User: The target is a NUDIX domain-containing protein from Methanomethylophilus.

Target sequence: MELKGVELRHTVSSALVCGGKVLYLKRPDHAHSFPGKISLVSGSVERGETPEEAARREISEETGISVGFPDAAGEEILVREGNIVWDVHPFLFRVPSEKVALNSENESFRWAVPGEIPEEELVDGVPGLVRSLLG

Starting minibinder: QEEIDENELLELIVEAVEEFRKKREEKGSTSISELRKGFSEEFISKIKEKLKIVFKGNKEVKEEISPKFALKLLFLLSDKSKEEIKEALKEARQ

Model: All structures and effects described here are computed predictions of the binding interface, not measurements.

User: What does Lys68→Met in the binder do?

Model: It makes the design far less likely to bind, by the model. Lys68, in helix 4, forms a salt bridge with the target's Glu76, and the variant cannot be placed reliably on the target. Methionine is uncharged, but this result alone doesn't show that the missing charge is the cause. The starting design remains the parent.

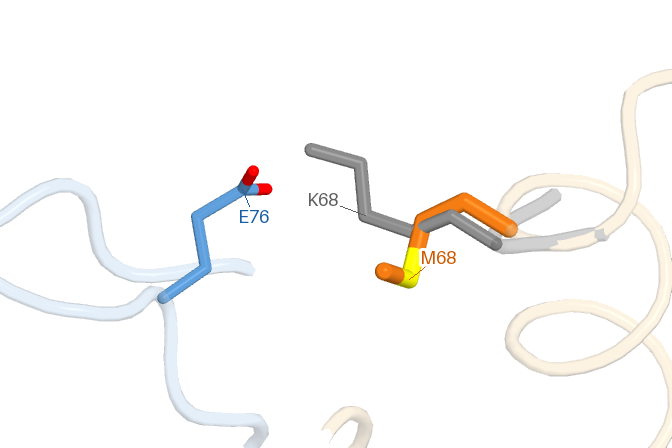
Lys68→Met beside the target's Glu76, with the old side chain gray, the new one orange and target residues blue. These views use one predicted model apiece and draw its polar contacts as dashes; only those that persist from model to model count as bonds in the text.

User: And Gly28→Asn?

Model: The calculation favors it, so it becomes the parent. This loop position keeps its backbone hydrogen bond with the target's Arg80, and the new amide adds one to the target's Asp124. A small polar group plausibly suits these charged neighbors. Elsewhere, the binder's Ile32 shifts from the target's Glu75 to Leu78, and the binder's Lys72 reaches the target's Leu8.

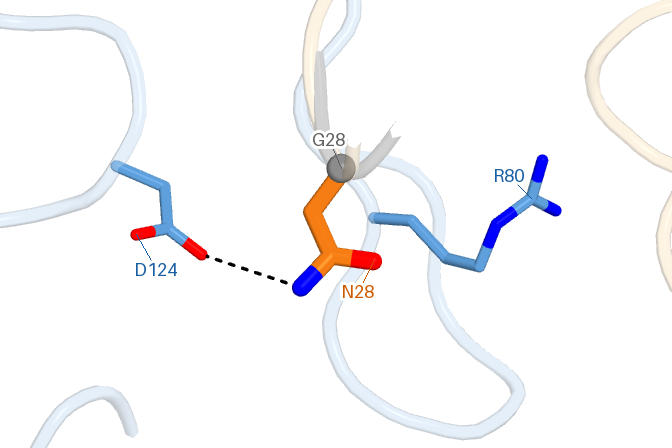
Gly28→Asn with the target's Arg80 and Asp124.

User: What about Lys72→Arg?

Model: This substitution is disfavored by the calculation. From helix 4, lysine lies against the target's Leu8 and Leu78 while pairing with both Glu76 and Asp87. Arginine keeps everything but the Glu76 salt bridge, suggesting that lysine's compact charged tip fits better between the acids.

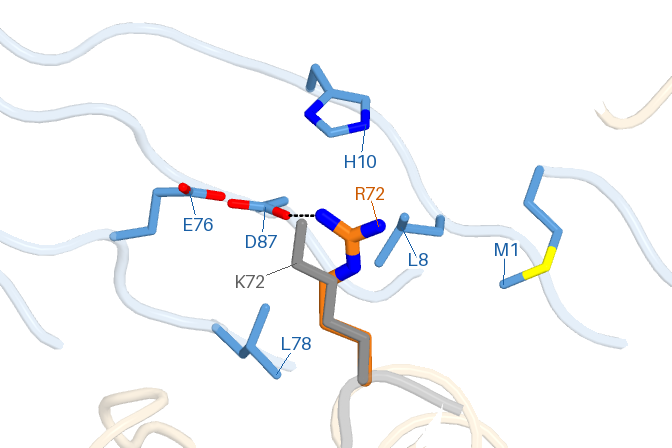
Lys72→Arg among the target's Met1, Leu8, His10, Glu76, Leu78 and Asp87.

User: The next round combines Thr30→Arg, Ile32→Asn and Lys72→Gly.

Model: By the model, that design is much less likely to bind, and it has no dependable placement. In the parent, Thr30 pairs its backbone with the target's Leu78, and Ile32 and Lys72 rest against that leucine. The substitutions remove nonpolar cover there, along with Lys72's salt bridges, though their shares of the loss can't be separated.

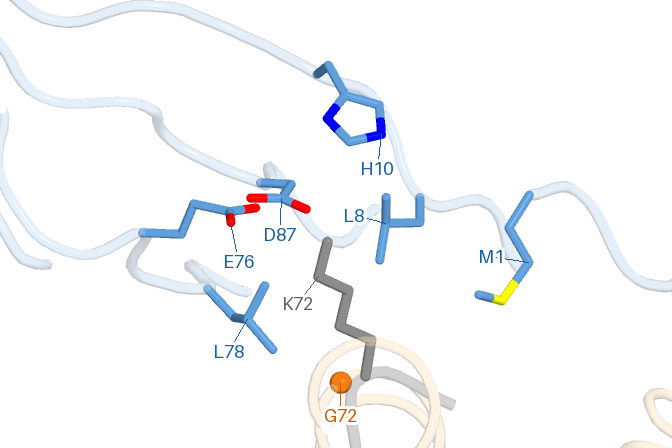
Lys72→Gly overlaid on the parent's pose, with the target's Met1, Leu8, His10, Glu76, Leu78 and Asp87.

User: How does Leu73→Ile fare?

Model: The calculation is indifferent, and the parent stays. Either side chain reaches from helix 4 to the target's Met1, so this greasy contact appears to tolerate a change in branching.

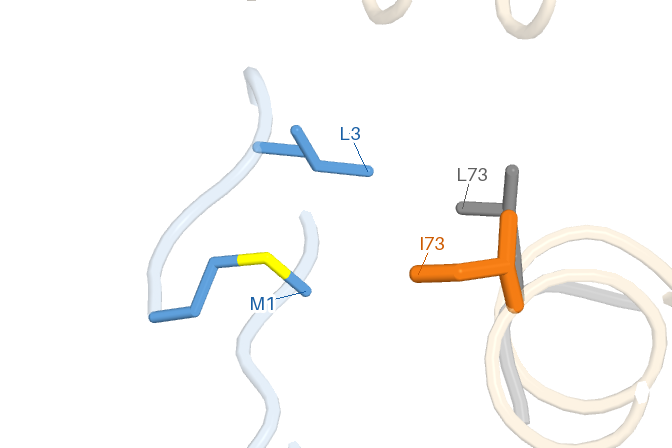
Leu73→Ile near the target's Met1 and Leu3.

User: And Lys68→Glu, Asp79→Val and Glu91→Ser together?

Model: The design is about as likely to bind as the parent, by the model, and isn't kept. Glu68 has no lasting contact, Val79 touches the target's Arg80 without aspartate's salt bridge, and Ser91 stays against the target's Lys4, adding a hydrogen bond to its backbone. Gains may offset losses, but the salt bridges from binder positions 68 and 79 are dispensable in this combination. Lost charge alone therefore explains the Met68 result poorly.

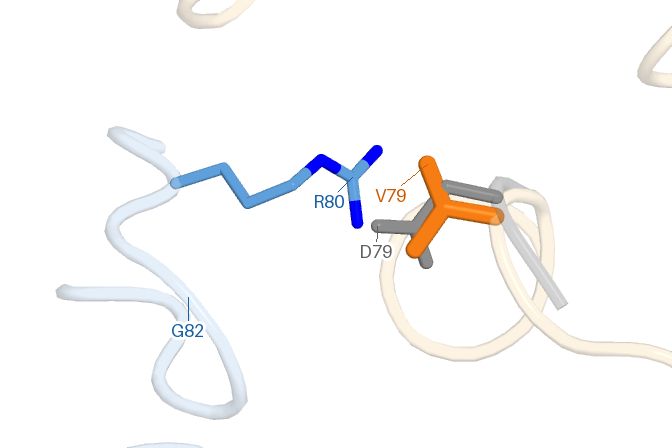
Asp79→Val with the target's Arg80 and Gly82.

User: What does Ser33→Val do?

Model: It leaves the design less likely to bind, by the model. Ser33, in helix 2, hydrogen-bonds to the target's Glu75 through both backbone and side chain. Valine merely leans on that glutamate. A hydroxyl probably suits the carboxylate better, and new contacts between the binder's Ile32 and the target's Glu76 don't make up the difference.

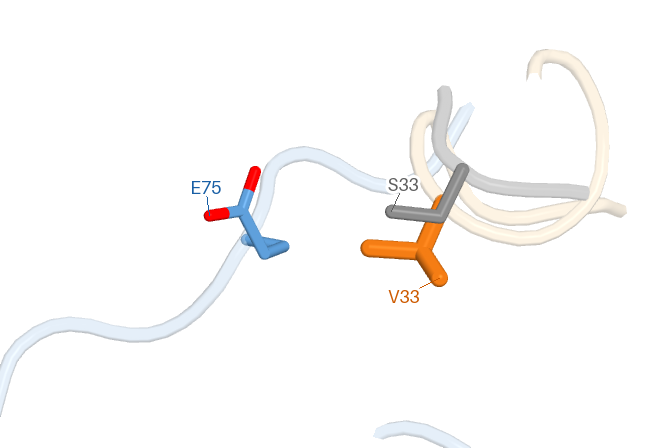
Ser33→Val beside the target's Glu75.

User: And Leu51→Phe?

Model: It is neither favored nor disfavored by the calculation, so the parent stands. This helix 3 position makes no consistent contact with the target as either residue, which may be why the ring adds nothing.

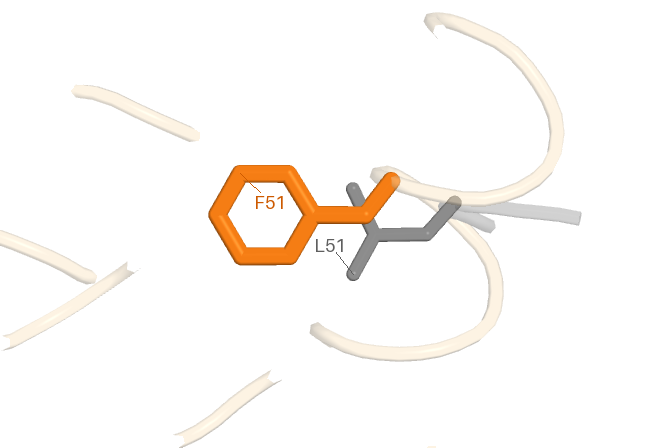
Leu51→Phe, with no target residue close enough to draw.

User: What about Leu12→Lys, Thr30→Ile and Asp79→Ala?

Model: The calculation strongly disfavors the combination and finds no convincing bound arrangement. Alanine cannot keep Asp79's salt bridge to the target's Arg80, while position 30 pairs with the target's Leu78 through backbone atoms that isoleucine also has. Leu12, in helix 1, is away from the interface, so a charge there might disturb the binder's own fold. No single substitution can be blamed.

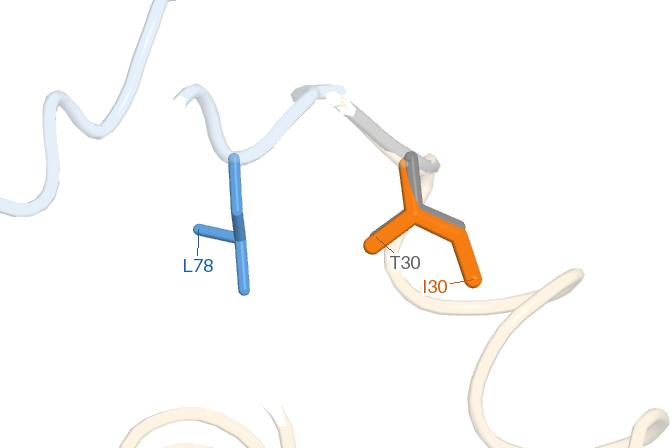
Thr30→Ile next to the target's Leu78.

User: How does Lys80→Trp in the binder come out?

Model: Less likely to bind, by the model. This loop lysine touches the target's Val6 and hydrogen-bonds to Asn83. Tryptophan spreads across the target's Leu3, Lys4 and Val6 but gives up that bond. The polar link seems to be worth more than the wider coverage.

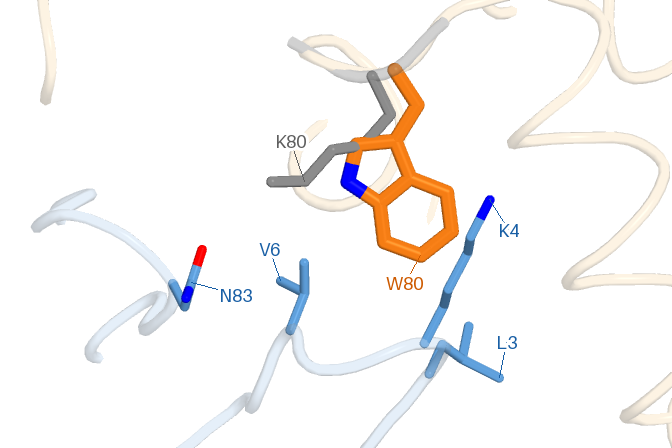
Lys80→Trp with the target's Leu3, Lys4, Val6 and Asn83.

User: And Lys80→Trp alongside Ser33→Lys and Leu77→Phe?

Model: That set is disfavored by the calculation. Phe77, in helix 4, settles against the target's Leu3, which leucine only grazes. However, Trp80 again lacks the bond to the target's Asn83, and Lys33 keeps the backbone bond to the target's Glu75 but not serine's side-chain bond. Since Trp80 is disfavored alone, this says little about the other two.

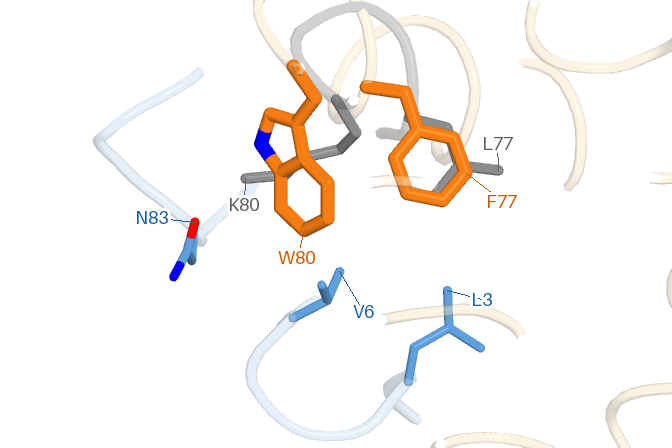
Lys80→Trp and Leu77→Phe near the target's Leu3, Val6 and Asn83.

User: What happens with Thr30→Met?

Model: The predicted likelihood of binding hardly moves, and the parent is unchanged. This strand residue holds the target's Leu78 backbone to backbone, which methionine does as well as threonine. Its longer side chain finds no added contact.

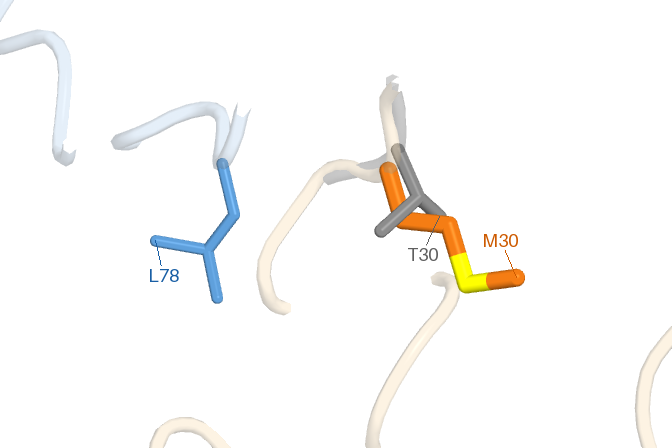
Thr30→Met beside the target's Leu78.

User: Next come Thr30→Val, Lys80→Tyr and Glu87→Gln.

Model: Together they make binding less likely, by the model. Val30 preserves the strand pairing, and position 87, in helix 5, only brushes the target's Lys4 either way. Tyr80 touches the target's Val6 but loses the bond to Asn83, while the binder's Ser78 loses its bond to the target's Arg80. This echoes the tryptophan result without isolating tyrosine's effect.

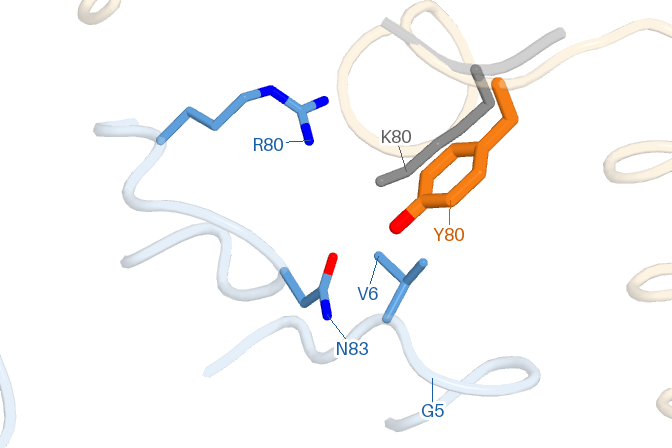
Lys80→Tyr with the target's Gly5, Val6, Arg80 and Asn83.

User: What about Ile32→Trp, Phe69→Leu and Ala92→Glu?

Model: The calculation disfavors them by a wide margin. Trp32 gives up isoleucine's contact with the target's Leu78 and makes a backbone bond with Glu76. Leu69 keeps the target's Met1 and adds Leu8, while Glu92 moves against the target's Leu3. A bulky ring at 32 or a charge beside that leucine could be costly, but the contacts don't clearly explain so large a drop.

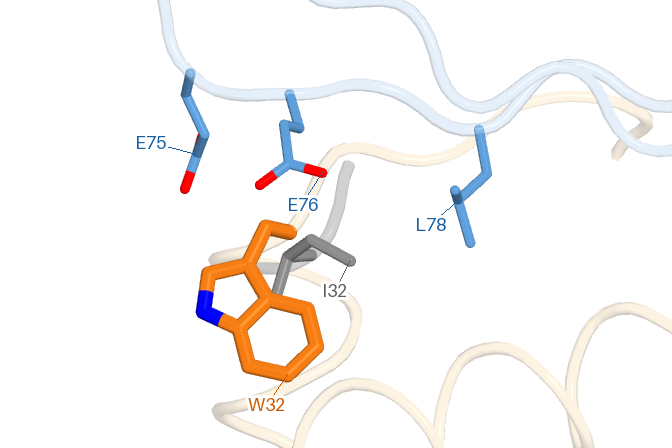
Ile32→Trp with the target's Glu75, Glu76 and Leu78.

User: And Ile32→Lys alone?

Model: The design is far less likely to bind, by the model, with no trustworthy position on the target. The target's nearby Glu75 and Glu76 might seem to invite lysine, but the parent's isoleucine, in helix 2, lies against the target's Leu78. A medium-sized hydrophobic residue may be needed there, for the interface or the binder's own fold, which also fits the asparagine and tryptophan rounds.

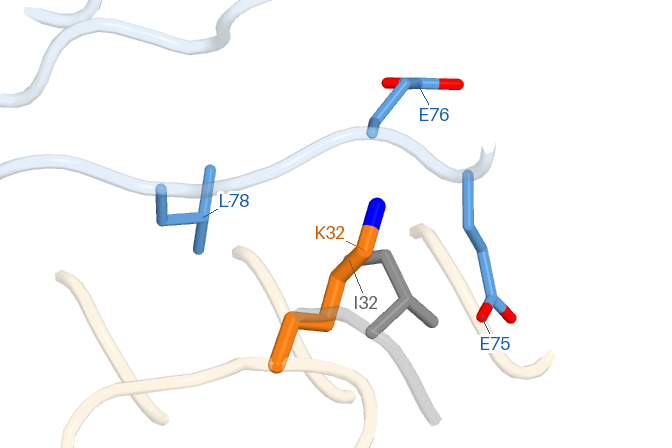
Ile32→Lys near the target's Glu75, Glu76 and Leu78.

User: How do Ser29→Val, Thr30→Ile and Val61→Lys fare?

Model: This design is more likely to bind, by the model, and becomes the parent. Val29 extends serine's contact with the target's Val79 to Asp124 and Gly125. Ile30 keeps the backbone pairing and adds side-chain contact with the target's Leu78, while loop position 61 stays off the interface. The binder's Lys27 and Asn28 gain hydrogen bonds to the target's Arg80, though Asn28 no longer bonds to Asp124.

Branched hydrophobic residues suit strands and could fit snugly along this nonpolar stretch, but the credit belongs to the set. Ile30 also appears in a strongly disfavored combination, so context matters.

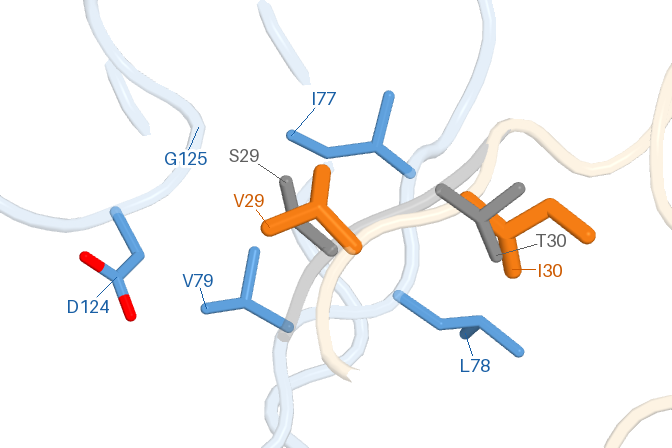
Ser29→Val and Thr30→Ile along the target's Ile77, Leu78, Val79, Asp124 and Gly125.

User: What does Lys27→Trp do to this parent?

Model: The calculation has no real preference, so it isn't carried forward. Lysine's backbone bond to the target's Arg80 gives way to a glancing touch, and the binder's Asn28 and Ile30 lose their side-chain contacts. New contacts from the binder's Leu76 and Leu77 to the target's Met1 and Leu3, respectively, may compensate.

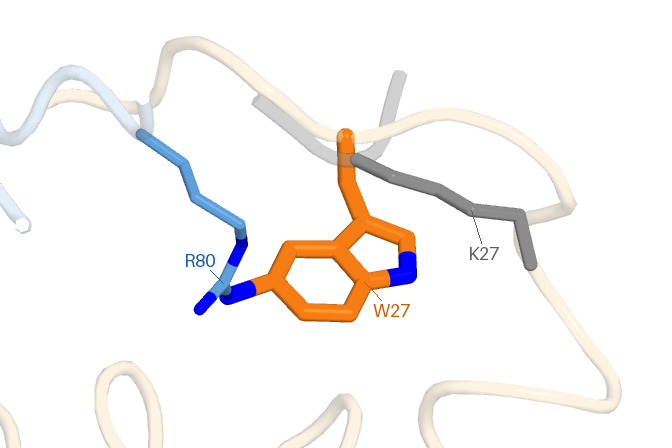
Lys27→Trp beside the target's Arg80.

User: And Asn28→Leu?

Model: It is heavily disfavored by the calculation, which yields no reliable complex. Asn28 holds the target's Arg80 through backbone and side chain, and leucine has no amide to offer. That can't be the whole reason, since glycine also lacks one yet docks. Glycine and asparagine both readily adopt unusual loop conformations, so leucine may strain the turn.

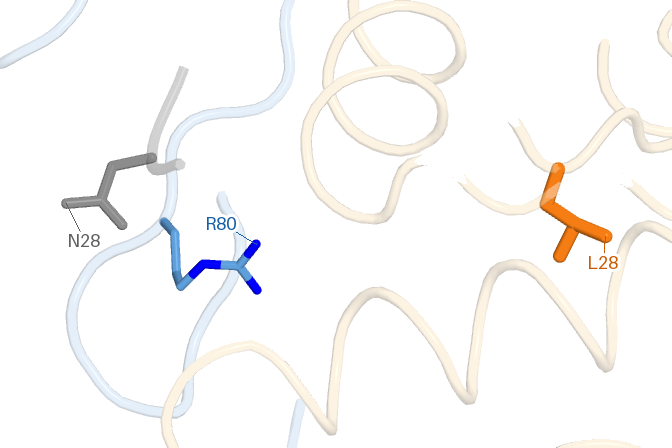
Asn28→Leu overlaid on the parent's pose, with the target's Arg80.

User: What about Ser31→Thr?

Model: The design is no more or less likely to bind, by the model, and the parent stays. On the strand, serine only skims the target's Glu75, Glu76 and Ile77. Threonine's extra methyl meets Ile77, while the binder's Asn28 loses its side-chain bond to the target's Arg80, with no evident net benefit.

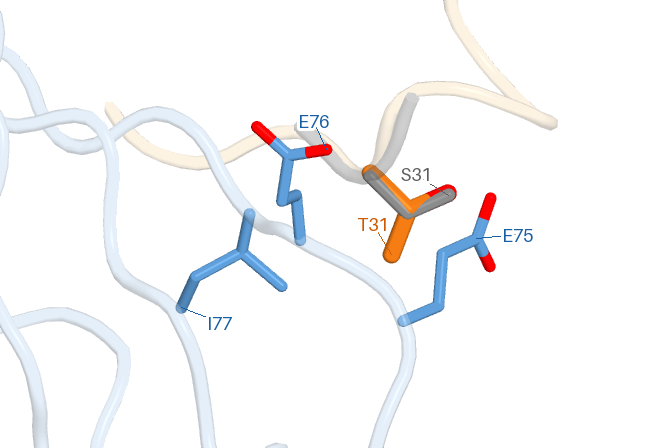
Ser31→Thr near the target's Glu75, Glu76 and Ile77.

User: Which design is best overall, and what does this target want?

Model: The best carries Gly28→Asn, Ser29→Val, Thr30→Ile and Val61→Lys. The calculation favors it over the start, and its interface is predicted with confidence.

Final sequence: QEEIDENELLELIVEAVEEFRKKREEKNVISISELRKGFSEEFISKIKEKLKIVFKGNKEKKEEISPKFALKLLFLLSDKSKEEIKEALKEARQ

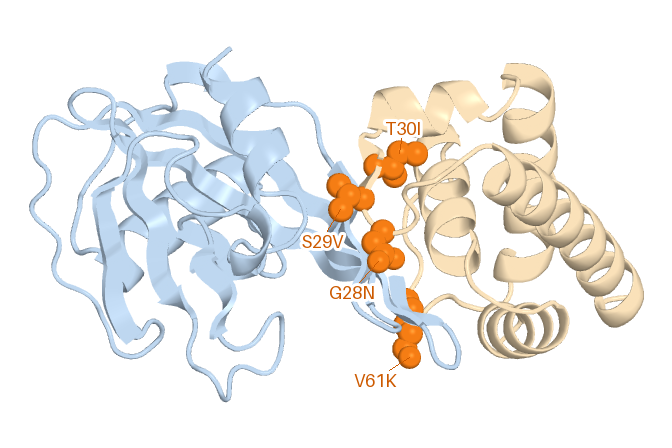
The final complex, with the target pale blue, the binder pale orange and side chains that differ from the start as orange spheres.

The predictions favor a binder that pairs its backbone with the target's Glu76, Leu78 and Arg80. Along that stretch of the binder, they favor asparagine in the loop at 28, branched hydrophobic residues at 29 and 30 (supported only as a set with Lys61), isoleucine at 32, and serine at 33 to bond with the target's Glu75.

On helix 4 and the following loop, they favor lysine at 72, between the target's Glu76 and Asp87, and lysine at 80, reaching the target's Asn83. The binder's Phe75 and Leu76 cover the target's Val6, Leu78 and Val85 between them, though neither is varied. Binder positions 27, 31, 51 and 73 tolerate the substitutions tried without gaining from them.

The predictions argue against leucine at 28, lysine at 32, valine at 33, methionine at 68, arginine at 72 and aromatic rings at 80. Extra hydrophobic contact appears most useful where it preserves the hydrogen bonds already in place.